Student: The target is a GAF domain-containing protein from Thermoproteaceae.

Target sequence: MSVYDKIGEFLLTLRFKYGVEEFSDASELASFLAQLSPGEDVVAILSPAGRPRPLLVSAYREGDVFALAVVDLDDVRSAELDVELDSLEDVTSKIGAEKFGDRGIAPFFFPIAKRGGQIYFAMGIKTVLDVVSGGVIDQLIETLEWEGDTYYQKITEGLGASGSS

Starting minibinder: MDDDEFRIFVIRIPDEESYDRLERDVLEFLENPPPDDDEDVVLILRLFVNVLRFLRERRRRRRR

Here is the predicted structure of the unmutated complex.
């Protein structure tokens, strides 16, 4: 049983307390998100059985649109950045929006830790959607996987920081 | 091919108090983990606690 299966079993023990649900694909997740009420947040952990990659999806509804964030918690990177850990998401998402907003996305760094002059972060994408579908969620995941190096490079350039190796 | 490769665990969080309760329940689990849990499970759940704290703070900024 994988680490992520064990995490999933823990979360399912809470299902009557927090309304935890389990889905098997992005289309089911999208259908669930489409029925969100204003004021509700969703956190989803995509834990493929026997697979190493945990993905986080965060979502909320604002009026007629959905704000989504997808974070690849298995893609942790580090750099020497002169940015407070608490400000990292806001600062990097502004740069991501400036550089990639014509694609309707804002790549960003999700903060994890700061140690020894290094900031550790996971790669993420924020977007705002009128309609959430399984295809869109799958496309965001694939894009993050395929384009993560580009997003890292362009955001780091925007910060004016030296990239780490 | 494109079969059911994901397990997706979805948590509905209706308010700030629910963030707090979920964080506490995860932390309580981490204090008394089941036998045979390895260090990777602990590390991932500690990361999840950080995620919950971060999302709670983001919610607070949104509401103000």
């Amino acid at each position: 049983m994988s680490v992520y299966d064990k995490i999933g079993e823990f979360l399912l023990t809470l299902r009557f307390k927090y309304g935890v649900e389990e889905f098997s694909d992005a289309s089911e997740l999208a259908s669930f998100l489409a029925q969100l009420s204003p004021g509700e947040d969703v956190v989803a952990i995509l834990s493929p059985a026997g697979r190493p990659r945990p993905l986080l999806v965060s979502a909320y509804r604002e009026g007629d649109v959905f704000a989504l964030a997808v974070v690849d918690l298995d893609d942790v990177r580090s750099a020497e950045l002169d940015v407070e850990l608490d400000s990292l998401e806001d600062v990097t998402s502004k740069i991501g929006a400036e550089k990639f907003g014509d694609r309707g996305i804002a790549p960003f760094f999700f903060p994890i830790a700061k140690r020894g002059g290094q900031i550790y972060f996971a790669m993420g994408i924020k977007t705002v959607l009128d309609v959430v579908s399984g295809g869109v969620i799958d496309q965001l995941i694939e894009t993050l996987e395929w384009e993560g190096d580009t997003y890292y490079q362009k955001i780091t350039e925007g910060l004016g920081a030296s990239g780490s190796s | 091919m494109d079969d059911d490769e994901f397990r997706i665990f979805v948590i509905r969080i209706p308010d700030e108090e629910s963030y707090d309760r979920l964080e506490r329940d995860v932390l309580e689990f981490l204090e008394n983990p089941p036998p045979d849990d390895d260090e990777d499970v602990v590390l991932i759940l500690r990361l999840f606690v950080n995620v919950l704290r971060f999302l709670r703070e983001r919610r607070r900024r949104r509401r103000r």

Tutor: All structures and binding effects discussed here are predicted by computation, not measured in a laboratory.

Student: What does the first trial, Ile8Leu + Arg58Val, do to the binder?

Tutor: It is predicted to be deleterious, so the starting design remains the template. On the binder's strand, Leu8 keeps the backbone hydrogen bond to target Phe23 but loses contact with target Asp25. In the second helix, Arg58 hydrogen-bonds to target Ser58 and forms a salt bridge with target Glu89. Valine can do neither, which may account for the cost.

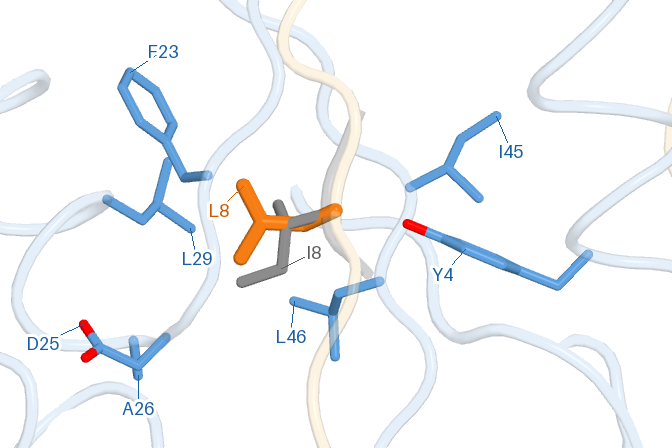
Ile8Leu near target Phe23, Asp25 and Leu29, with the old side chain gray, the new one orange and target residues blue. Throughout, dashed lines are the polar contacts of just the one model drawn; the text counts only contacts that most of the models share.

Student: What about Arg7Tyr + Ile8Phe + Tyr19Glu + Leu47Ile?

Tutor: The prediction is strongly deleterious. The binder cannot be placed reliably, so its new contacts are unknown. Charge may matter: removing Arg7 forfeits salt bridges to target Asp5 and Glu22, while Glu19 puts an acid where tyrosine hydrogen-bonds to target Asp41.

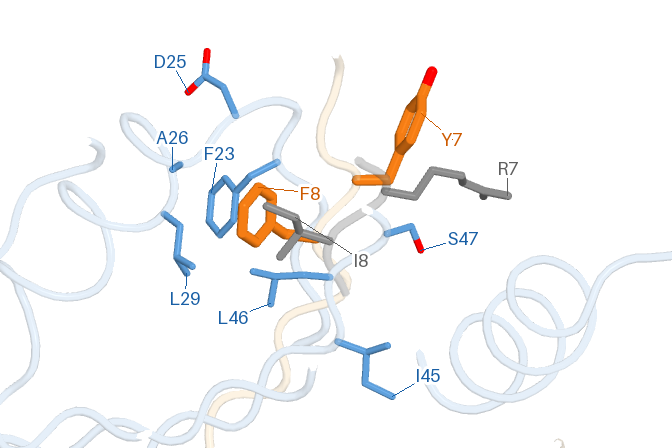
Arg7Tyr + Ile8Phe near target Phe23, Leu29 and Ser47.

Student: And Asn50Gln alone?

Tutor: That swap is predicted to be beneficial and enters the template. Asn50, in the second helix, only grazes target Ile112, and the longer glutamine also brushes target Phe110. Such light contacts explain little, though elsewhere binder Arg12 gains a salt bridge to target Glu40.

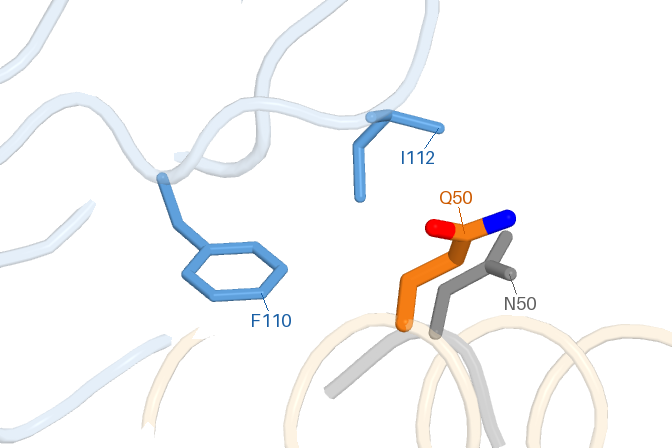
Asn50Gln beside target Phe110 and Ile112.

Student: How does Phe29Met + Arg58Ser fare?

Tutor: It is predicted to be deleterious. Met29, in the first helix, still lies against target Phe10. Ser58, however, loses arginine's salt bridge to target Glu89 and only skims target Tyr60, suggesting that this binder position needs length and positive charge.

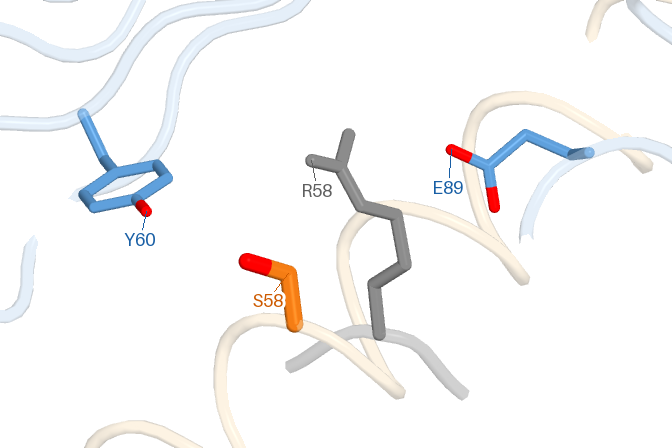
Arg58Ser near target Tyr60 and Glu89.

Student: What happens with Phe6Trp + Phe9Leu + Ser18Gln + Leu22His?

Tutor: A deleterious effect is predicted. The binder's Phe9 ring touches target Gly8, Leu11, Leu12 and Glu22, and of these leucine keeps only Leu11. In the first helix, His22 loses leucine's hold on target Tyr18. Either loss of nonpolar contact could outweigh Trp6 reaching target Ile141.

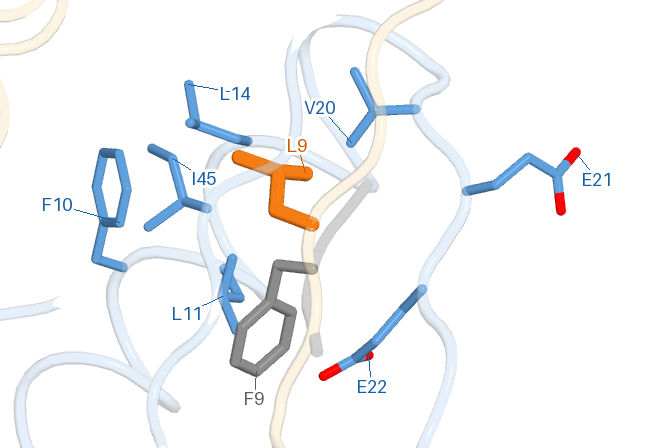
Phe9Leu among target Leu11, Glu22 and Ile45.

Student: And Leu22Met + Asp36Glu + Gln50Ala + Arg63Asn?

Tutor: This trial is predicted to be strongly deleterious, by more than the contacts explain. Met22 preserves the interactions with target Tyr18, and Glu36 gains a backbone hydrogen bond to target Lys6. Ala50 and Asn63 shed only faint contacts, while binder Asp25 parts from target Leu14.

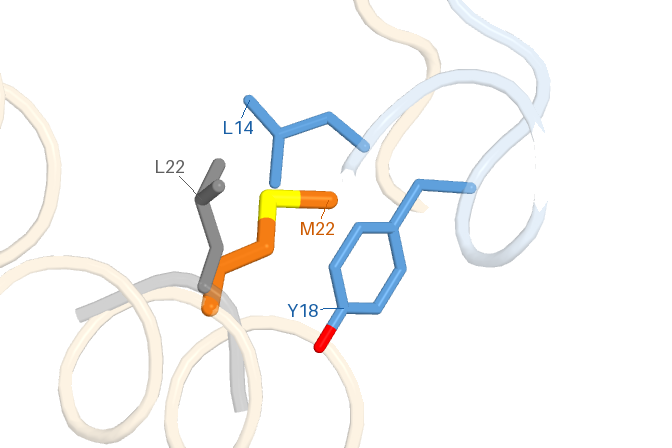
Leu22Met beside target Leu14 and Tyr18.

Student: What comes of Arg7Gly + Arg12His + Asp40Asn + Leu55Phe?

Tutor: Together they are predicted to be strongly deleterious. Gly7 keeps its backbone pairing with target Ser47 but loses the salt bridges to target Asp5 and Glu22. His12 has a hydrogen bond to target Glu40 in place of a salt bridge. The strand probably suffers from losing positive charge beside these acids, and glycine may also loosen it.

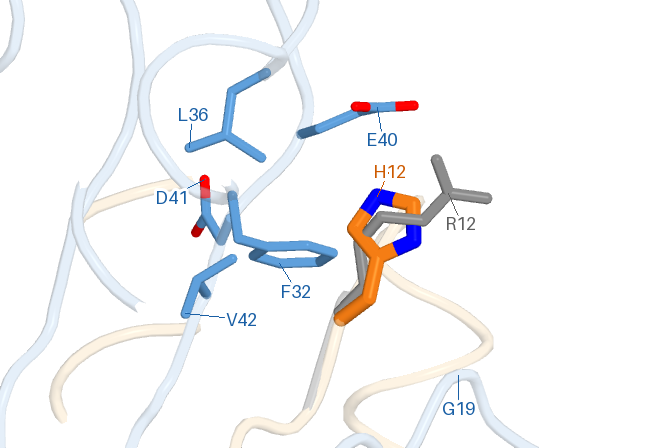
Arg12His near target Gly19, Phe32 and Glu40.

Student: How about Ile11Pro + Arg12Trp?

Tutor: The pair is predicted to be strongly deleterious, and no dependable bound arrangement emerges. In the template, Ile11 pairs backbone to backbone with target Val43. Proline lacks an amide hydrogen and fits strands poorly, so it is a plausible cause, though tryptophan also removes the charge facing target Glu40.

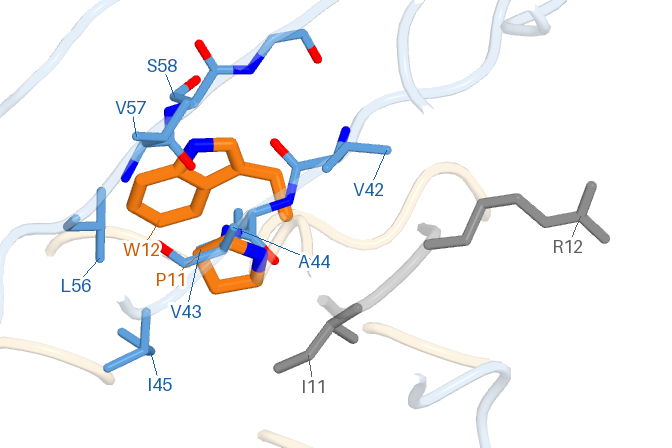
Ile11Pro + Arg12Trp laid onto the template's pose, near target Val42, Val43 and Ala44.

Student: What does Arg12Trp + Leu22Ile + Asp40Glu + Phe54Ala do?

Tutor: It is predicted to be deleterious. Trp12 sits against target Phe32 and Glu40, without the salt bridge. Ile22 loses the backbone hydrogen bond to target Tyr18. In the second helix, Phe54 covers target Glu89, Phe108, Phe110 and Pro111, whereas alanine reaches only Phe110. Each loss may contribute.

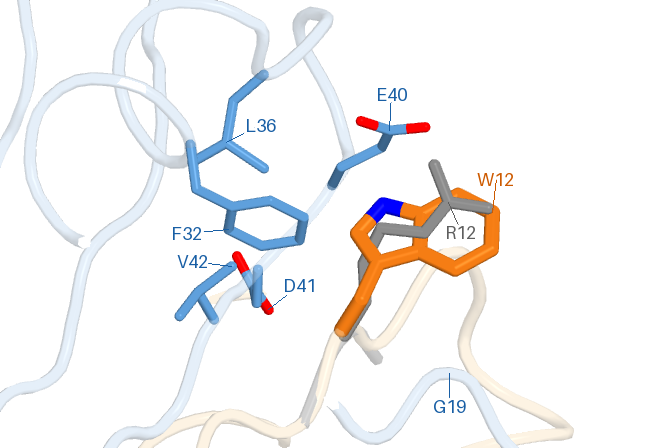
Arg12Trp near target Gly19, Phe32 and Glu40.

Student: And Val10Ile + Asp25Glu?

Tutor: The predicted effect is deleterious. Ile10 keeps valine's strand contacts and adds target Val42. Glu25 retains the salt bridge to target Lys17, but both it and binder Leu22 lose their hydrogen bonds to target Tyr18. The shorter aspartate may suit that tyrosine better.

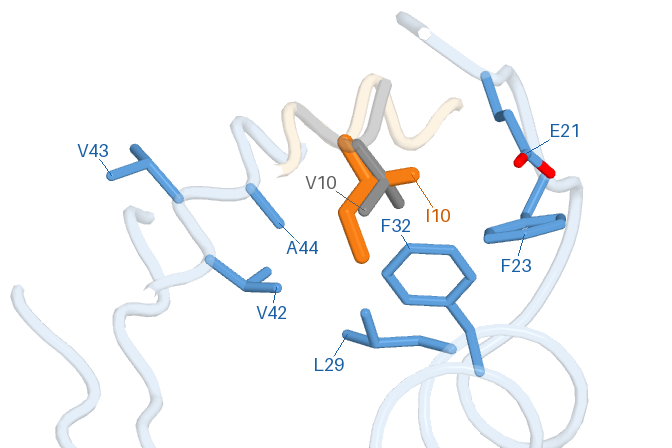
Val10Ile among target Phe23, Leu29, Phe32 and Val42.

Student: What is the result of Arg7Val + Phe9Asn + Arg21Val + Gln50Val?

Tutor: These swaps are predicted to be deleterious. The strand's backbone pairing survives, but Val7 cannot form salt bridges to target Asp5 and Glu22, and the small, polar Asn9 loses most of the ring's contacts. Val50 settling against target Ile112 apparently does not compensate.

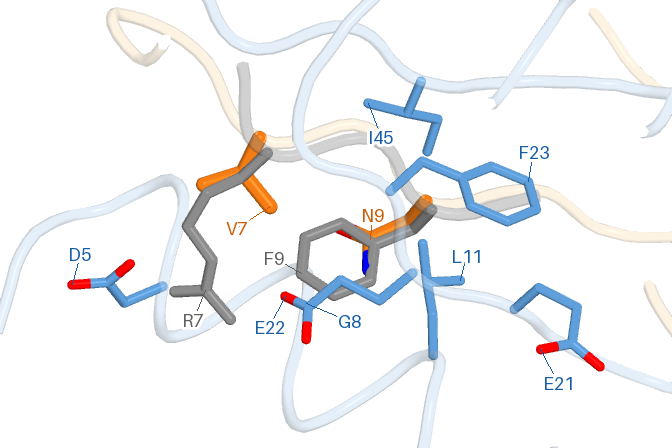
Arg7Val + Phe9Asn near target Asp5, Leu11 and Glu22.

Student: How does Leu43Ile + Leu47Ala turn out?

Tutor: It is predicted to be beneficial, and both swaps join the template. In the second helix, Leu43 has no lasting target contact, whereas Ile43 rests against target Arg53. Ala47 keeps target Leu73 and gives up target Ile112. The smaller side chain may let the helix seat differently, but neither swap can be credited alone.

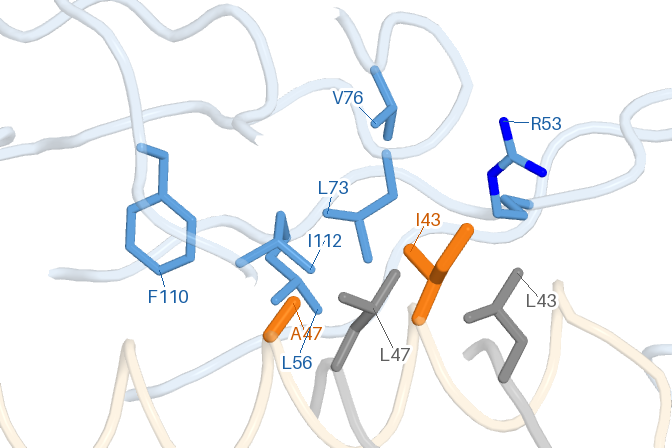
Leu43Ile + Leu47Ala near target Arg53, Leu73 and Ile112.

Student: What about Ile13Ala + Ile44Val + Val51Ile + Phe54Asn?

Tutor: That combination is predicted to be strongly deleterious. At the strand's end, Ile13 touches target Asp41 and pairs with its backbone, while alanine does neither. In the second helix, Val44 adds target Leu73, Ile51 adds target Leu56, and Asn54 replaces the ring's contacts with a hydrogen bond to target Glu89. A loosened strand end or the missing ring may be responsible.

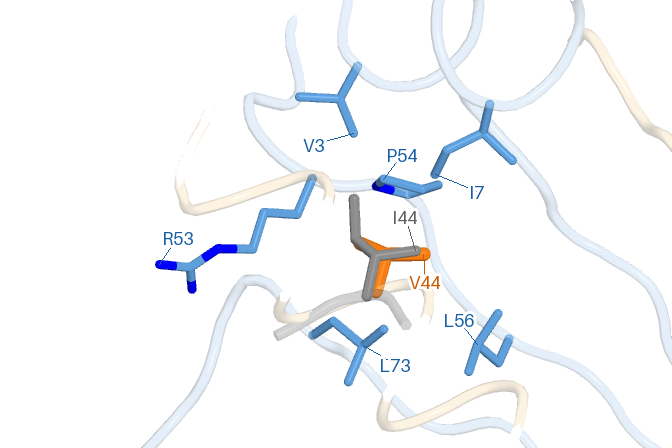
Ile44Val among target Ile7, Arg53, Pro54 and Leu73.

Student: And Phe9Leu + Asp40Tyr?

Tutor: A strongly deleterious effect is predicted. Leu9 shifts from target Leu11 and Val20 toward target Tyr4, Gly8 and Leu12. Tyr40 loses aspartate's salt bridge to target Arg53, and binder Ile43 and Ile44 lose touch with that arginine too. The acid may help hold it against the second helix.

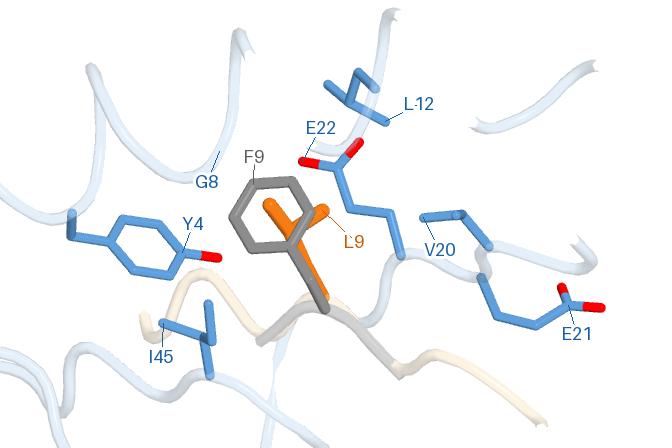
Phe9Leu near target Tyr4, Gly8, Leu12 and Val20.

Student: What follows from Phe6His + Val10Tyr + Leu22Ile + Arg58Met?

Tutor: The set is predicted to be strongly deleterious. Phe6, just before the strand, lies against target Leu46, Ser47 and Pro48, whereas histidine makes only glancing contacts. Ile22 again loses the hydrogen bond to target Tyr18, and uncharged Met58 keeps target Tyr60 but loses the salt bridge to target Glu89. Tyr10 adds target Val42 and Ala44, though more contact need not mean a better fit.

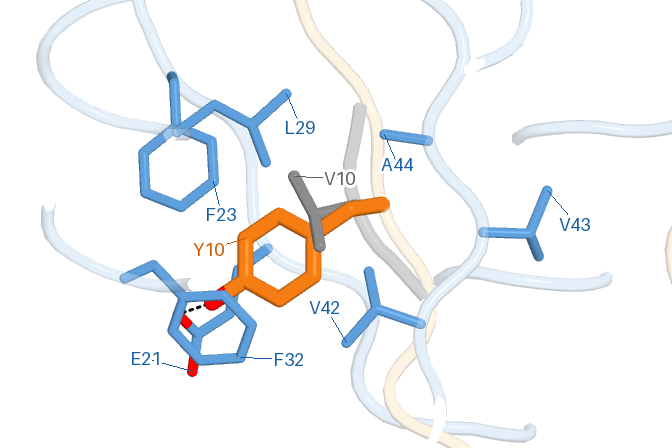
Val10Tyr among target Phe23, Phe32, Val42 and Ala44.

Student: How does Pro14Thr + Ser18Met + Ile44Val + Val51Leu fare?

Tutor: It is predicted to be beneficial and becomes the template. Met18 lies against target Tyr18, which serine only brushes. Leu51 keeps target Val43 and Phe110 and extends to target Leu56 and Ser58. Val44 trades target Ile7 and Arg53 for Val3 and Leu73, while Thr14 stays at the fringe. Fuller nonpolar contact is a likely reason, but each swap's share is unknown.

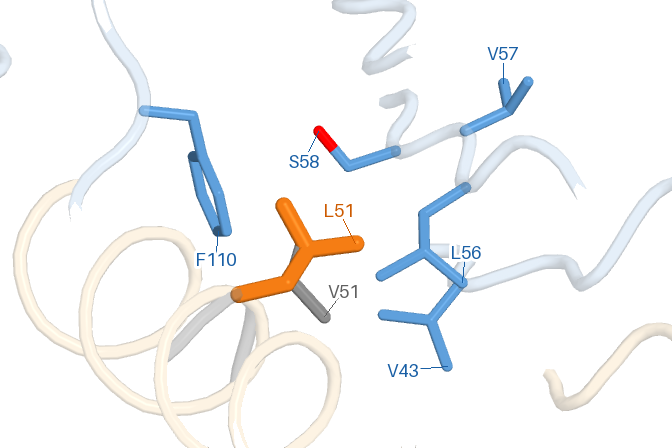
Val51Leu among target Val43, Leu56, Ser58 and Phe110.

Student: Which design is best overall?

Tutor: The one carrying Pro14Thr + Ser18Met + Leu43Ile + Ile44Val + Leu47Ala + Asn50Gln + Val51Leu. It is predicted to be far better than the start, with a confidently modelled interface.

Final sequence: MDDDEFRIFVIRITDEEMYDRLERDVLEFLENPPPDDDEDVVIVLRAFVQLLRFLRERRRRRRR

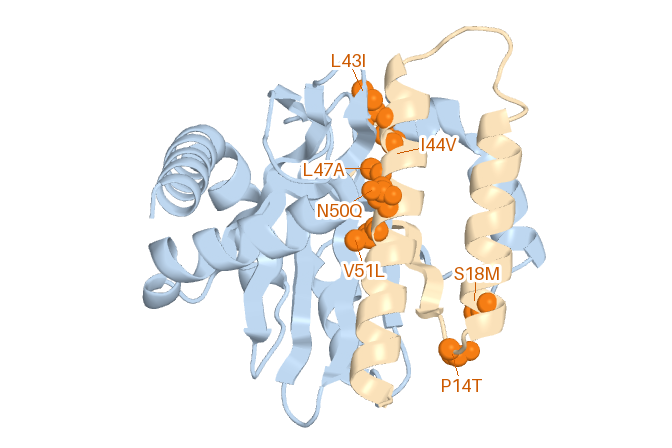
The final complex, with the target pale blue, the binder pale orange and side chains that differ from the start as orange spheres.

Student: So what does this target want from a binder?

Tutor: The predictions favor a strand, binder positions 7 to 13, whose backbone pairs with target Glu21 and Phe23 on one side and target Asp41, Val43, Ile45 and Ser47 on the other. They favor aromatic rings at binder positions 6 and 9, branched nonpolar side chains at 8, 10, 11 and 13, and arginines at 7 and 12 near the target's acids.

In the binder's first helix, the favored Met18, Leu22 and Asp25 surround target Tyr18. In the second, Asp40 and Ile43 meet target Arg53, small Val44 and Ala47 meet target Leu73, Gln50 and Leu51 meet target Phe110, and Phe54 and Arg58 meet target Glu89.

The predictions disfavor proline or glycine in the strand, shrinking binder Phe9 or Phe54, replacing binder Leu22, and removing the charges at binder positions 7, 12, 40 or 58. Only Asn50Gln is tried alone, so the other preferences are inferences from grouped swaps.